# An antibody meets a DUF2283 protein

Our target is a bacterial DUF2283 domain-containing protein. The site we care about lies mostly on its strands, where hydrophobic side chains sit among charged ones.

Here is the target: MHTTYFDEDDILVIRLSDKPIVREVSQNWNTHISYAEDGSTVEVVLLEARANGAYPLDVQHARAA

And here is our starting antibody Fv: VH: QVQLKESGPGLVAPSQSLSITCTVSGFSFKTQRLHWVRQPPGKGLEWLGVIWIGGSTSYNSALMSRLSINRDNSKSQVFLKLNSLQTDDTAIYYCARLDFRVFGASDYWGQGTLVTVSA VL: DIQMTQSPASLSASVGETVTITCRASENVDDDLAWYQHKQGKSPQLLVYNADNLAEGVPSRFSGSGSGTQFSLKINSLQPEDFGSYYCQHYERYPDTFGGGTKLEIK

This is the structural model for those sequences.
């Protein structure tokens, strides 16, 4: 998993695999998800990441009970 | 001002390789996808392939054994290479931007460069 | 691969008329469809994306409609500058194939 924030453009890119992309789905104008042939997620692209609440990152580890 | 400009060899012999460079300006290239499209004489538009932000690609299945697309973000360039040229690879070659704000559509296109494959 | 069937292949109309061009996908593409205008000697220009959203700077006499497998581009009150070729393209799943095109000629 590799996450890149492009501060000049306010774009956050979360890459979950190295598989080739075969299709993309746009949830809305600022959220775009790409998929591999097997249906797994490859890349998530968030536009206006600060306004969308995705950046800055706040990662918390929630442990199982 | 958004601009894309293709630069190619013009005339190429069969069995050789084609290399075309798309140079872009007026936008943040490193966060954009681009694709290549060609138009053979008297025919419609044919999708060739796409390159994503991190360099991931997808290609036209009929051409994928001969085709590669690469990008150089530091030079704002995308490259098309097509090997083992045939005369039916003659076409105008376009690069085009796929801005996420217009989803998978291409909002800006280059002027196109004619490549003729002739013995 | 998803095939796009575009009709008519050619069309003649007078200035001021309304025309409709259709595009059919061989499988469901949701609303992942664009329309382009391509005049000879020029680059393609985006008219419509996501089936019915007008691209920036495109006159309101252009409109798109449809979803799934059936799509239309409508041009109201044709102007002399509207002649040229029109292409649909889906982007549901790669390859993002184009329709065969429609040549619009002004009478």
């Amino acid at each position: 998993m590799h996450t890149t924030y492009f501060d000049e453009d306010d774009i956050l890119v979360i890459r979950l695999s190295d598989k080739p992309i075969v299709r993309e789905v746009s949830q809305n104008w600022n959220t775009h998800i790409s998929y591999a042939e097997d249906g797994s997620t490859v890349e998530v692209v968030l536009l206006e990441a600060r306004a969308n609440g995705a950046y800055p990152l706040d990662v918390q580890h929630a442990r199982a009970a | 001002q958004v601009q894309l400009k293709e630069s190619g060899p013009g005339l190429v012999a069969p069995s050789q390789s084609l290399s075309i460079t798309c140079t872009v300006s007026g936008f943040s290239f490193k966060t954009q996808r681009l694709h290549w499209v060609r138009q053979p004489p008297g025919k419609g538009l044919e999708w060739l392939g796409v390159i994503w932000i991190g360099g991931s690609t997808s290609y036209n299945s009929a051409l994928m054994s001969r085709l590669s697309i690469n990008r150089d973000n530091s030079k704002s360039q995308v490259f098309l290479k097509l090997n083992s040229l045939q005369t039916d690879d003659t076409a105008i070659y376009y690069c085009a931007r796929l801005d996420f704000r217009v989803f998978g559509a291409s909002d800006y296109w280059g002027q196109g460069t004619l490549v003729t494959v002739s013995a | 691969d998803i095939q796009m069937t575009q009709s008519p292949a050619s069309l003649s109309a007078s200035v001021g008329e309304t025309v409709t061009i259709t595009c059919r996908a061989s499988e469901n593409v949701d609303d992942d469809l664009a329309w382009y205008q391509h005049k000879q000697g020029k680059s393609p220009q985006l008219l419509v994306y996501n089936a019915d959203n007008l691209a920036e700077g495109v006159p309101s006499r252009f409109s798109g409609s449809g979803s799934g497998t059936q799509f239309s581009l409508k041009i109201n009150s044709l102007q002399p500058e509207d002649f040229g070729s029109y292409y649909c393209q889906h982007y549901e799943r790669y390859p993002d194939t184009f329709g065969g095109g429609t040549k619009l000629e002004i009478k």

I number each chain sequentially, and residues marked heavy or light belong to the antibody. Every structure, and every gain, loss or tie, is computed rather than measured.

## The heavy loops on the strands

We begin with heavy W52->G. This CDR-H2 tryptophan rests against target I21, E24, S34 and E43. In terms of predicted binding, the change is neither a gain nor a loss, so we keep the starting design. Glycine makes no lasting contact, but heavy F100 now reaches target E24, which may partly compensate.

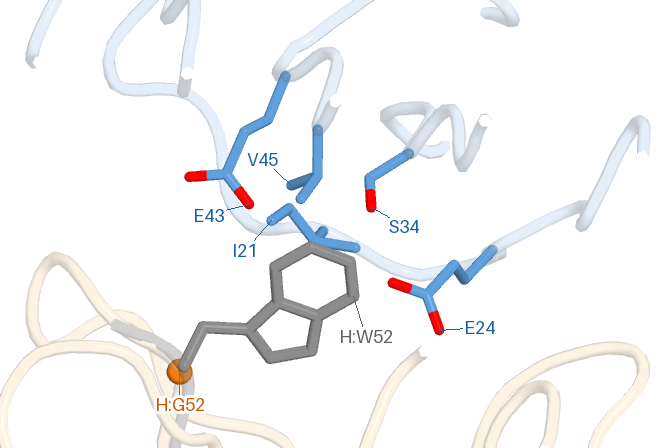
Heavy W52->G near target I21, E24, S34 and E43, with the old side chain gray, the new residue orange and the target blue. Throughout, dashed lines are the polar contacts of just the one model drawn; the text counts only contacts that most of the models share.

Next comes heavy G54->L, at a glycine that just grazes target R15. For this mutant, the interface is predicted to bind better, and we carry the change forward. Leucine lies against target V13, R15 and E43, and its backbone hydrogen-bonds to the latter two. Heavy I53 and S56 also gain contacts with target E43. Leucine probably fills vacant space and helps seat the loop.

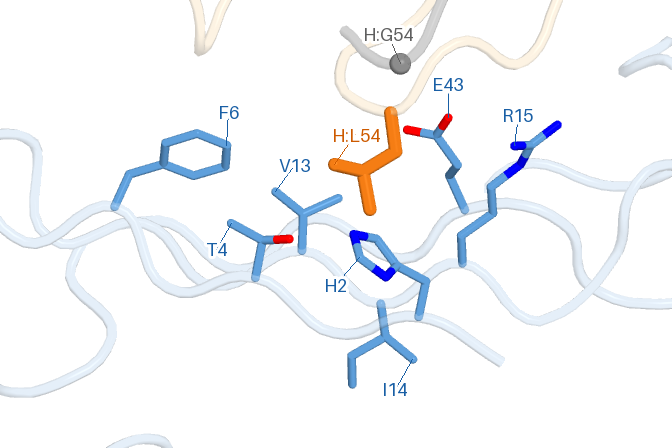
Heavy G54->L with target V13, R15 and E43.

Now take heavy F29->V/F103->W. Heavy F29 has no stable target contact, while heavy F103, in CDR-H3, leans on target S26 and H32. I flag this pair as probably looser, by prediction, than the best design so far. Tryptophan touches target S26 and N28 but leaves H32, and polar links to target E8, D9 and E43 disappear. The larger ring may shift the fit, though we cannot separate the changes.

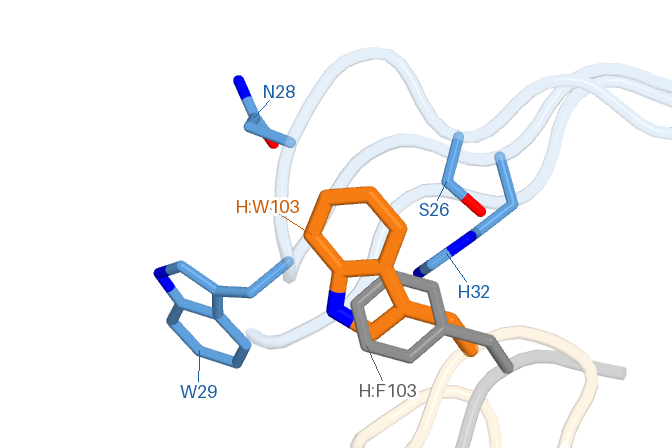
Heavy F103->W with target S26, N28, W29 and H32.

Consider heavy R33->W/G55->S/F100->T. The arginine, in CDR-H1, forms a salt bridge with target E24. The glycine brushes target R15 and E43, and the phenylalanine covers target H32, V45 and L47. For this binder, the combination is expected to hinder binding severely. No reliable bound arrangement emerges, so I can only suggest that giving up both a charge pair and hydrophobic cover costs too much.

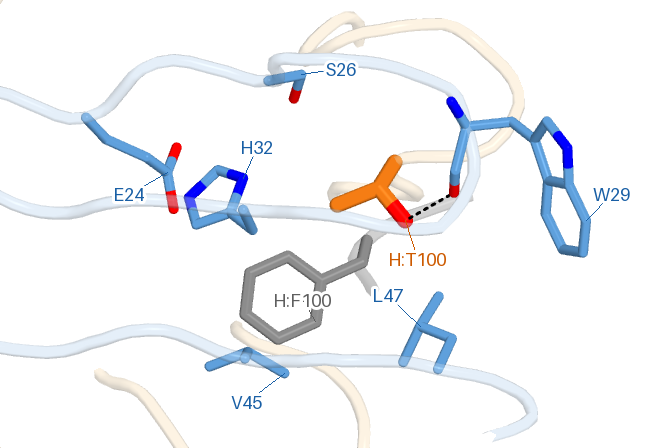
Heavy F100->T with target H32, V45 and L47.

Then we have heavy K30->P/R33->L/I53->L. The lysine touches target F6 and pairs with E8, and the arginine pairs with target E24. The isoleucine meets target F6, V13 and V45, with a backbone hydrogen bond to E43. In terms of modelled binding, this is a step backward from the best design so far. Proline keeps target F6 and heavy L53 keeps only target V13, while both salt bridges go. Any of those losses might contribute.

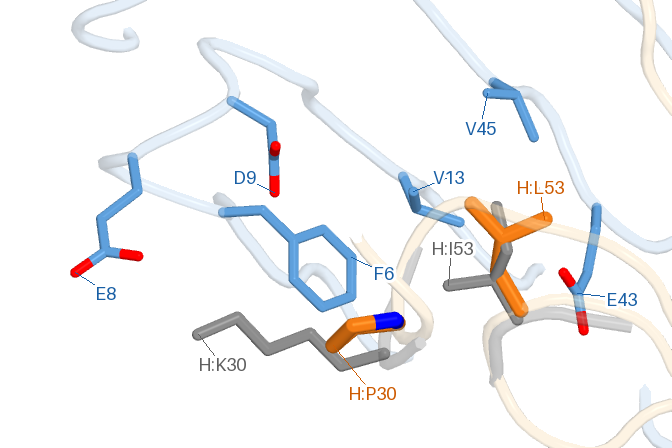
Heavy K30->P/I53->L with target F6, E8, V13 and V45.

## The light-chain edge and the heavy loops

Our next mutant joins heavy S28->K/light Y94->W. The serine hydrogen-bonds to target D9. The tyrosine, in CDR-L3, sits against target I21 and V22 and bonds to V22 backbone to backbone. For this mutant, the interface is predicted to bind far worse. The antibody cannot be placed with confidence, so we have no contacts to explain why.

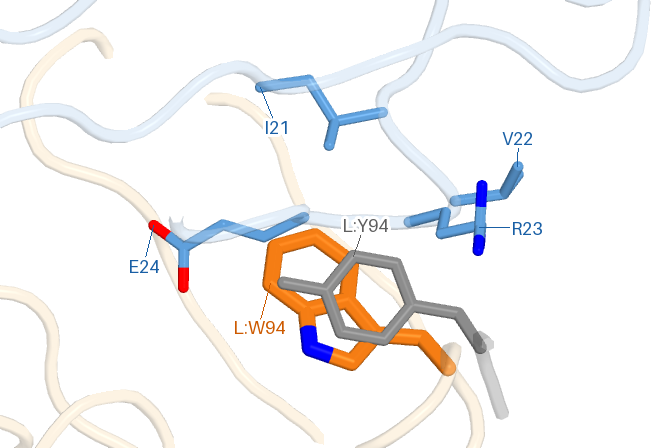
Light Y94->W with target I21, V22, R23 and E24.

What about heavy R33->N/S56->Y? The arginine again starts out paired with target E24. The serine hydrogen-bonds to target R15 and E43 and nestles against I21. I flag this one as probably much looser in the prediction, again without a trustworthy placement. Asparagine cannot supply the salt bridge, and tyrosine may crowd a snug polar spot; either could be responsible.

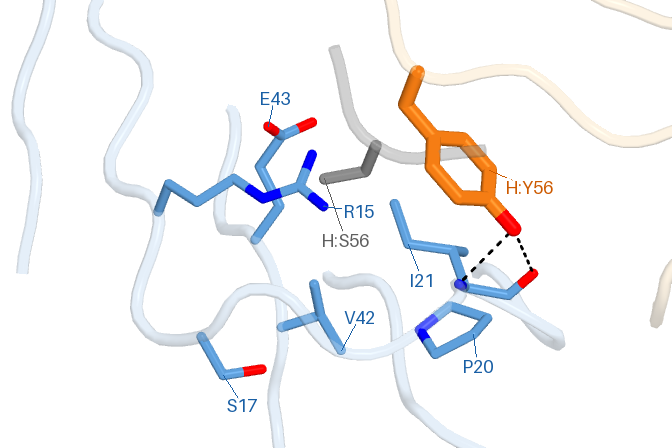
Heavy S56->Y with target R15, I21 and E43.

Now we take light Y94->W alone, replacing the tyrosine on target I21 and V22. For this binder, the change is predicted to hinder binding. Tryptophan keeps the local contacts, but heavy I53 and L54 lose their backbone hydrogen bonds to the target, so its bulk may nudge the whole antibody. The drop was larger with heavy S28->K included, suggesting that the lysine adds harm in that pairing.

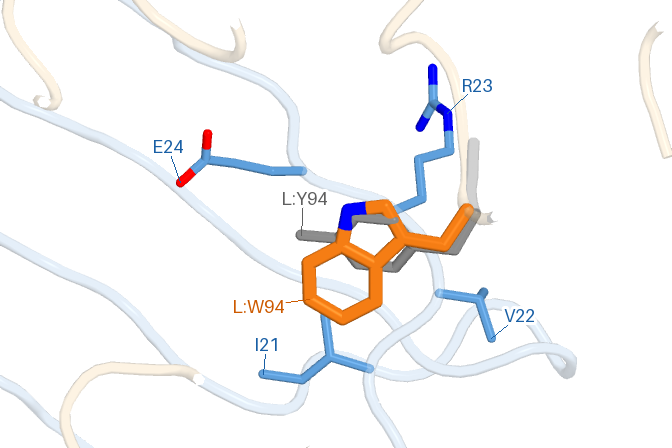
Light Y94->W on its own, with target I21, V22, R23 and E24.

Next is heavy K30->V/heavy W52->H/light Y94->N. The lysine meets target F6 and E8, the tryptophan spans target I21, E24, S34, E43 and V45, and the tyrosine covers target I21 and V22. In terms of computed binding, we neither gain nor lose, and the best design so far stands. Valine keeps target F6, histidine keeps target I21, and asparagine keeps the backbone bond to target V22. Apparently neither large ring is essential, nor is the salt bridge to target E8.

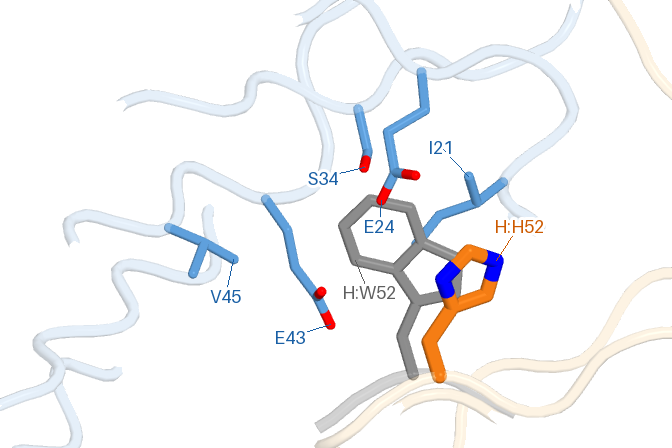
Heavy W52->H with target I21, E24, S34, E43 and V45.

Now consider heavy K30->P/heavy I53->L/light Y94->L. As before, the lysine contacts target F6 and E8, the isoleucine target F6, V13, E43 and V45, and the tyrosine target I21 and V22. For this mutant, the interface is expected to bind better, and all three changes join heavy L54.

Proline stays on target F6, and light L94 holds target V22, backbone bond included. Heavy L53 only skims the surface and heavy W52 covers less, but heavy L54 extends to target T4 and F6, which may explain the gain. The same two heavy changes lost ground alongside heavy R33->L. That suggests a benefit from keeping the arginine, from adding light L94, or from both.

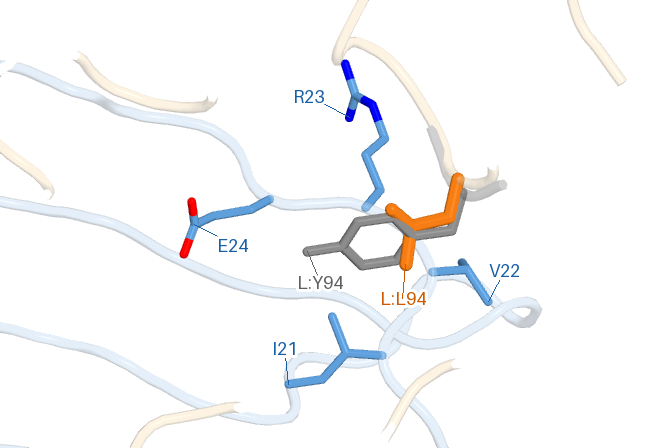
Light Y94->L with target I21, V22, R23 and E24.

## Around target E24 and H32

We turn to heavy W52->D, where the tryptophan now touches target I21 and E24. I flag this change as probably far looser, by computation, than the best design so far. Aspartate gains a salt bridge to target R15 but sits close to the like charge of target E43. Heavy L54 also slips off target T4 and F6, and heavy S58 loses its hydrogen bond to target I21. Since glycine was tolerated in the starting design, I suspect the added charge more than the missing ring.

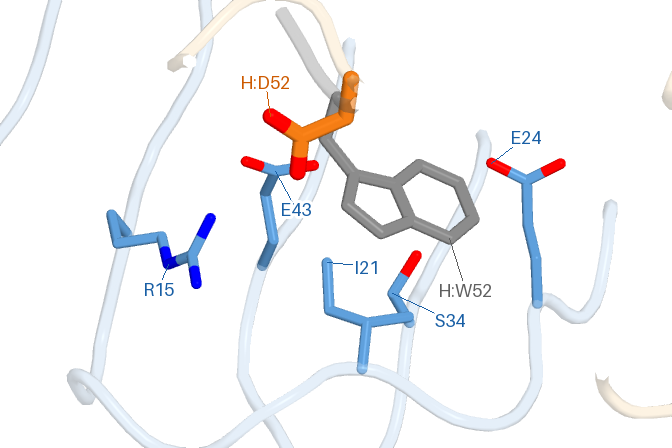
Heavy W52->D with target R15, I21, E24 and E43.

Take heavy W52->F/S56->T/F103->W. The tryptophan lies on target I21 and E24, the serine bonds to target R15, and the phenylalanine meets target S26, W29 and H32. For this binder, the set is predicted to hinder binding greatly. Heavy F52 and T56 touch only target I21, and heavy W103 only target S26. Both mutants carrying heavy W103 lose its contact with target H32, which makes it a suspect, though the lost bond to target R15 may matter too.

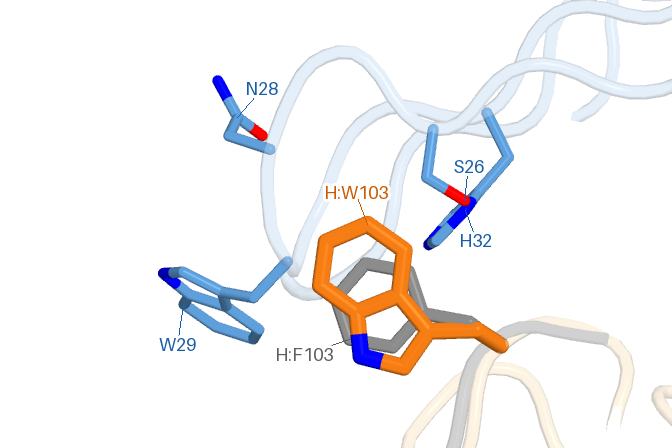
Heavy F103->W with target S26, N28, W29 and H32.

Then comes heavy W52->F/heavy F100->L/light V29->I. Heavy W52 contacts target I21 and E24, heavy F100 covers target H32, V45 and L47, and light V29 has no regular partner on the target. In terms of predicted binding, this is a long step backward. Heavy F52 keeps target I21, neither heavy L100 nor light I29 makes lasting contact, and CDR-H1 loses contacts with target F6 and D9. Leucine may lack the reach of the flat ring, although that change is not isolated.

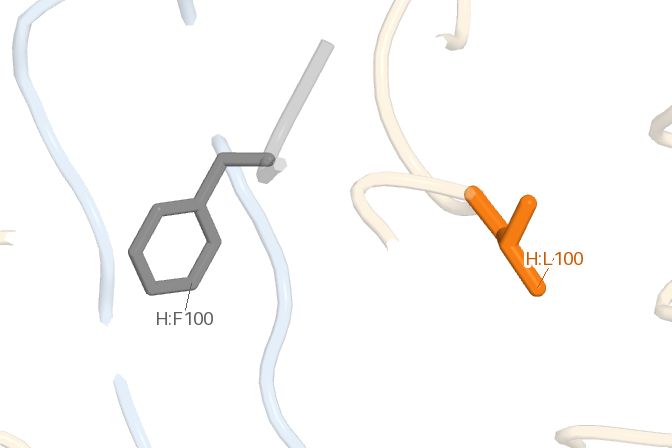
Heavy F100->L, with the old binder laid onto the new pose and no target residue near enough to draw.

Now try heavy F29->V/light D96->Y. Neither original residue touches the target consistently. For this mutant, the modelled interface binds better, and we keep both changes. Valine still makes no stable contact, and tyrosine merely brushes target E24. Yet heavy R33 now presses against target E24, heavy L53 against target V45, and light R93 against target R23, while heavy S28 gives up its bond to target D9. Removing a negative charge near target E24 may help, but an indirect effect of the valine is also possible.

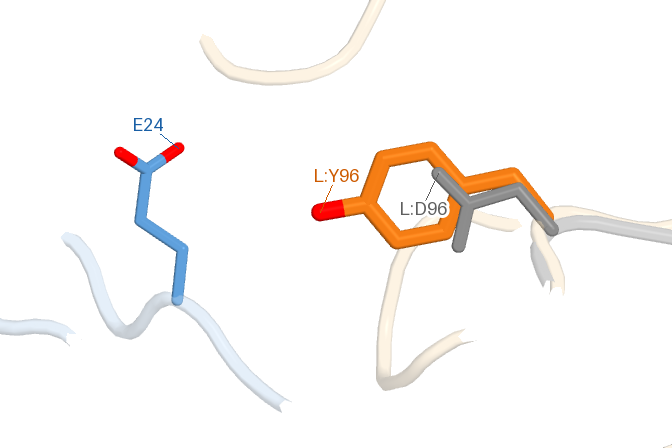
Light D96->Y with target E24.

Consider heavy T31->I/F100->P/R101->S. The threonine sits on target F6, D9 and I11, the phenylalanine on target H32, V45 and L47, and the arginine on target W29. I flag this mutant as probably far looser in the prediction, and we leave it behind. There is no dependable bound structure to inspect. Plausibly it strips away too much packing, and proline may also reshape CDR-H3.

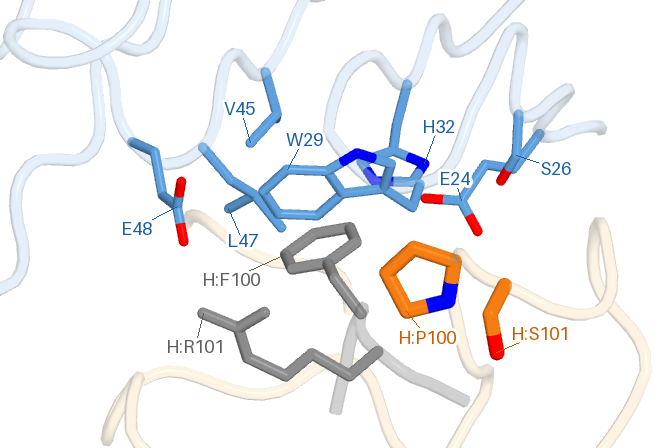
Heavy F100->P/R101->S with target W29, H32, V45 and L47.

## The whole interface

The best design overall carries heavy F29->V/K30->P/I53->L/G54->L and light Y94->L/D96->Y. It is predicted to bind far better than the start, and its interface is modelled with confidence.

Here is its sequence: VH: QVQLKESGPGLVAPSQSLSITCTVSGFSVPTQRLHWVRQPPGKGLEWLGVIWLLGSTSYNSALMSRLSINRDNSKSQVFLKLNSLQTDDTAIYYCARLDFRVFGASDYWGQGTLVTVSA VL: DIQMTQSPASLSASVGETVTITCRASENVDDDLAWYQHKQGKSPQLLVYNADNLAEGVPSRFSGSGSGTQFSLKINSLQPEDFGSYYCQHYERLPYTFGGGTKLEIK

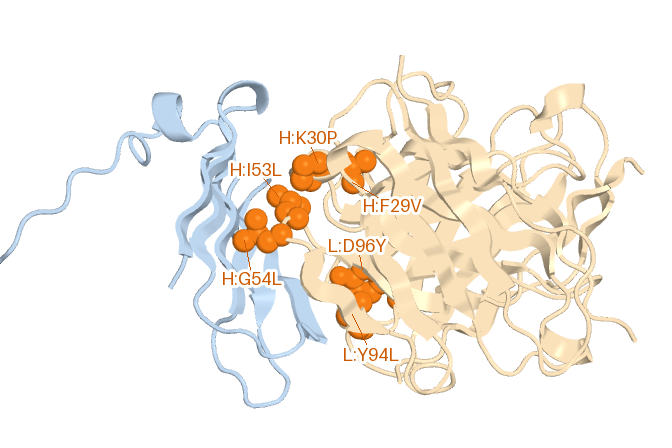
The final complex, with the target pale blue, the binder pale orange and the side chains that differ from the start as orange spheres.

So what does this target want? Most clearly, the predictions favor leucine at heavy 54, covering target T4, F6, V13 and R15. They also favor keeping a positive heavy R33 opposite target E24, phenylalanine at heavy 100 over target H32, V45 and L47, and phenylalanine at heavy 103 beside target S26 and W29. Small, polar heavy T31 and S56 stay too, as does heavy R101 on target W29. Remember that the evidence for these retained residues comes from combined changes.

At light 94, the backbone bond to target V22 survives several side chains, and leucine features in the best design. Heavy 30 can meet target F6 without a charge, and heavy 52 can tolerate a smaller residue in some settings. The predictions steer us away from aspartate at heavy 52, from tryptophan at light 94 and probably at heavy 103, and from combinations that surrender the salt bridge to target E24 or the aromatic packing of CDR-H3.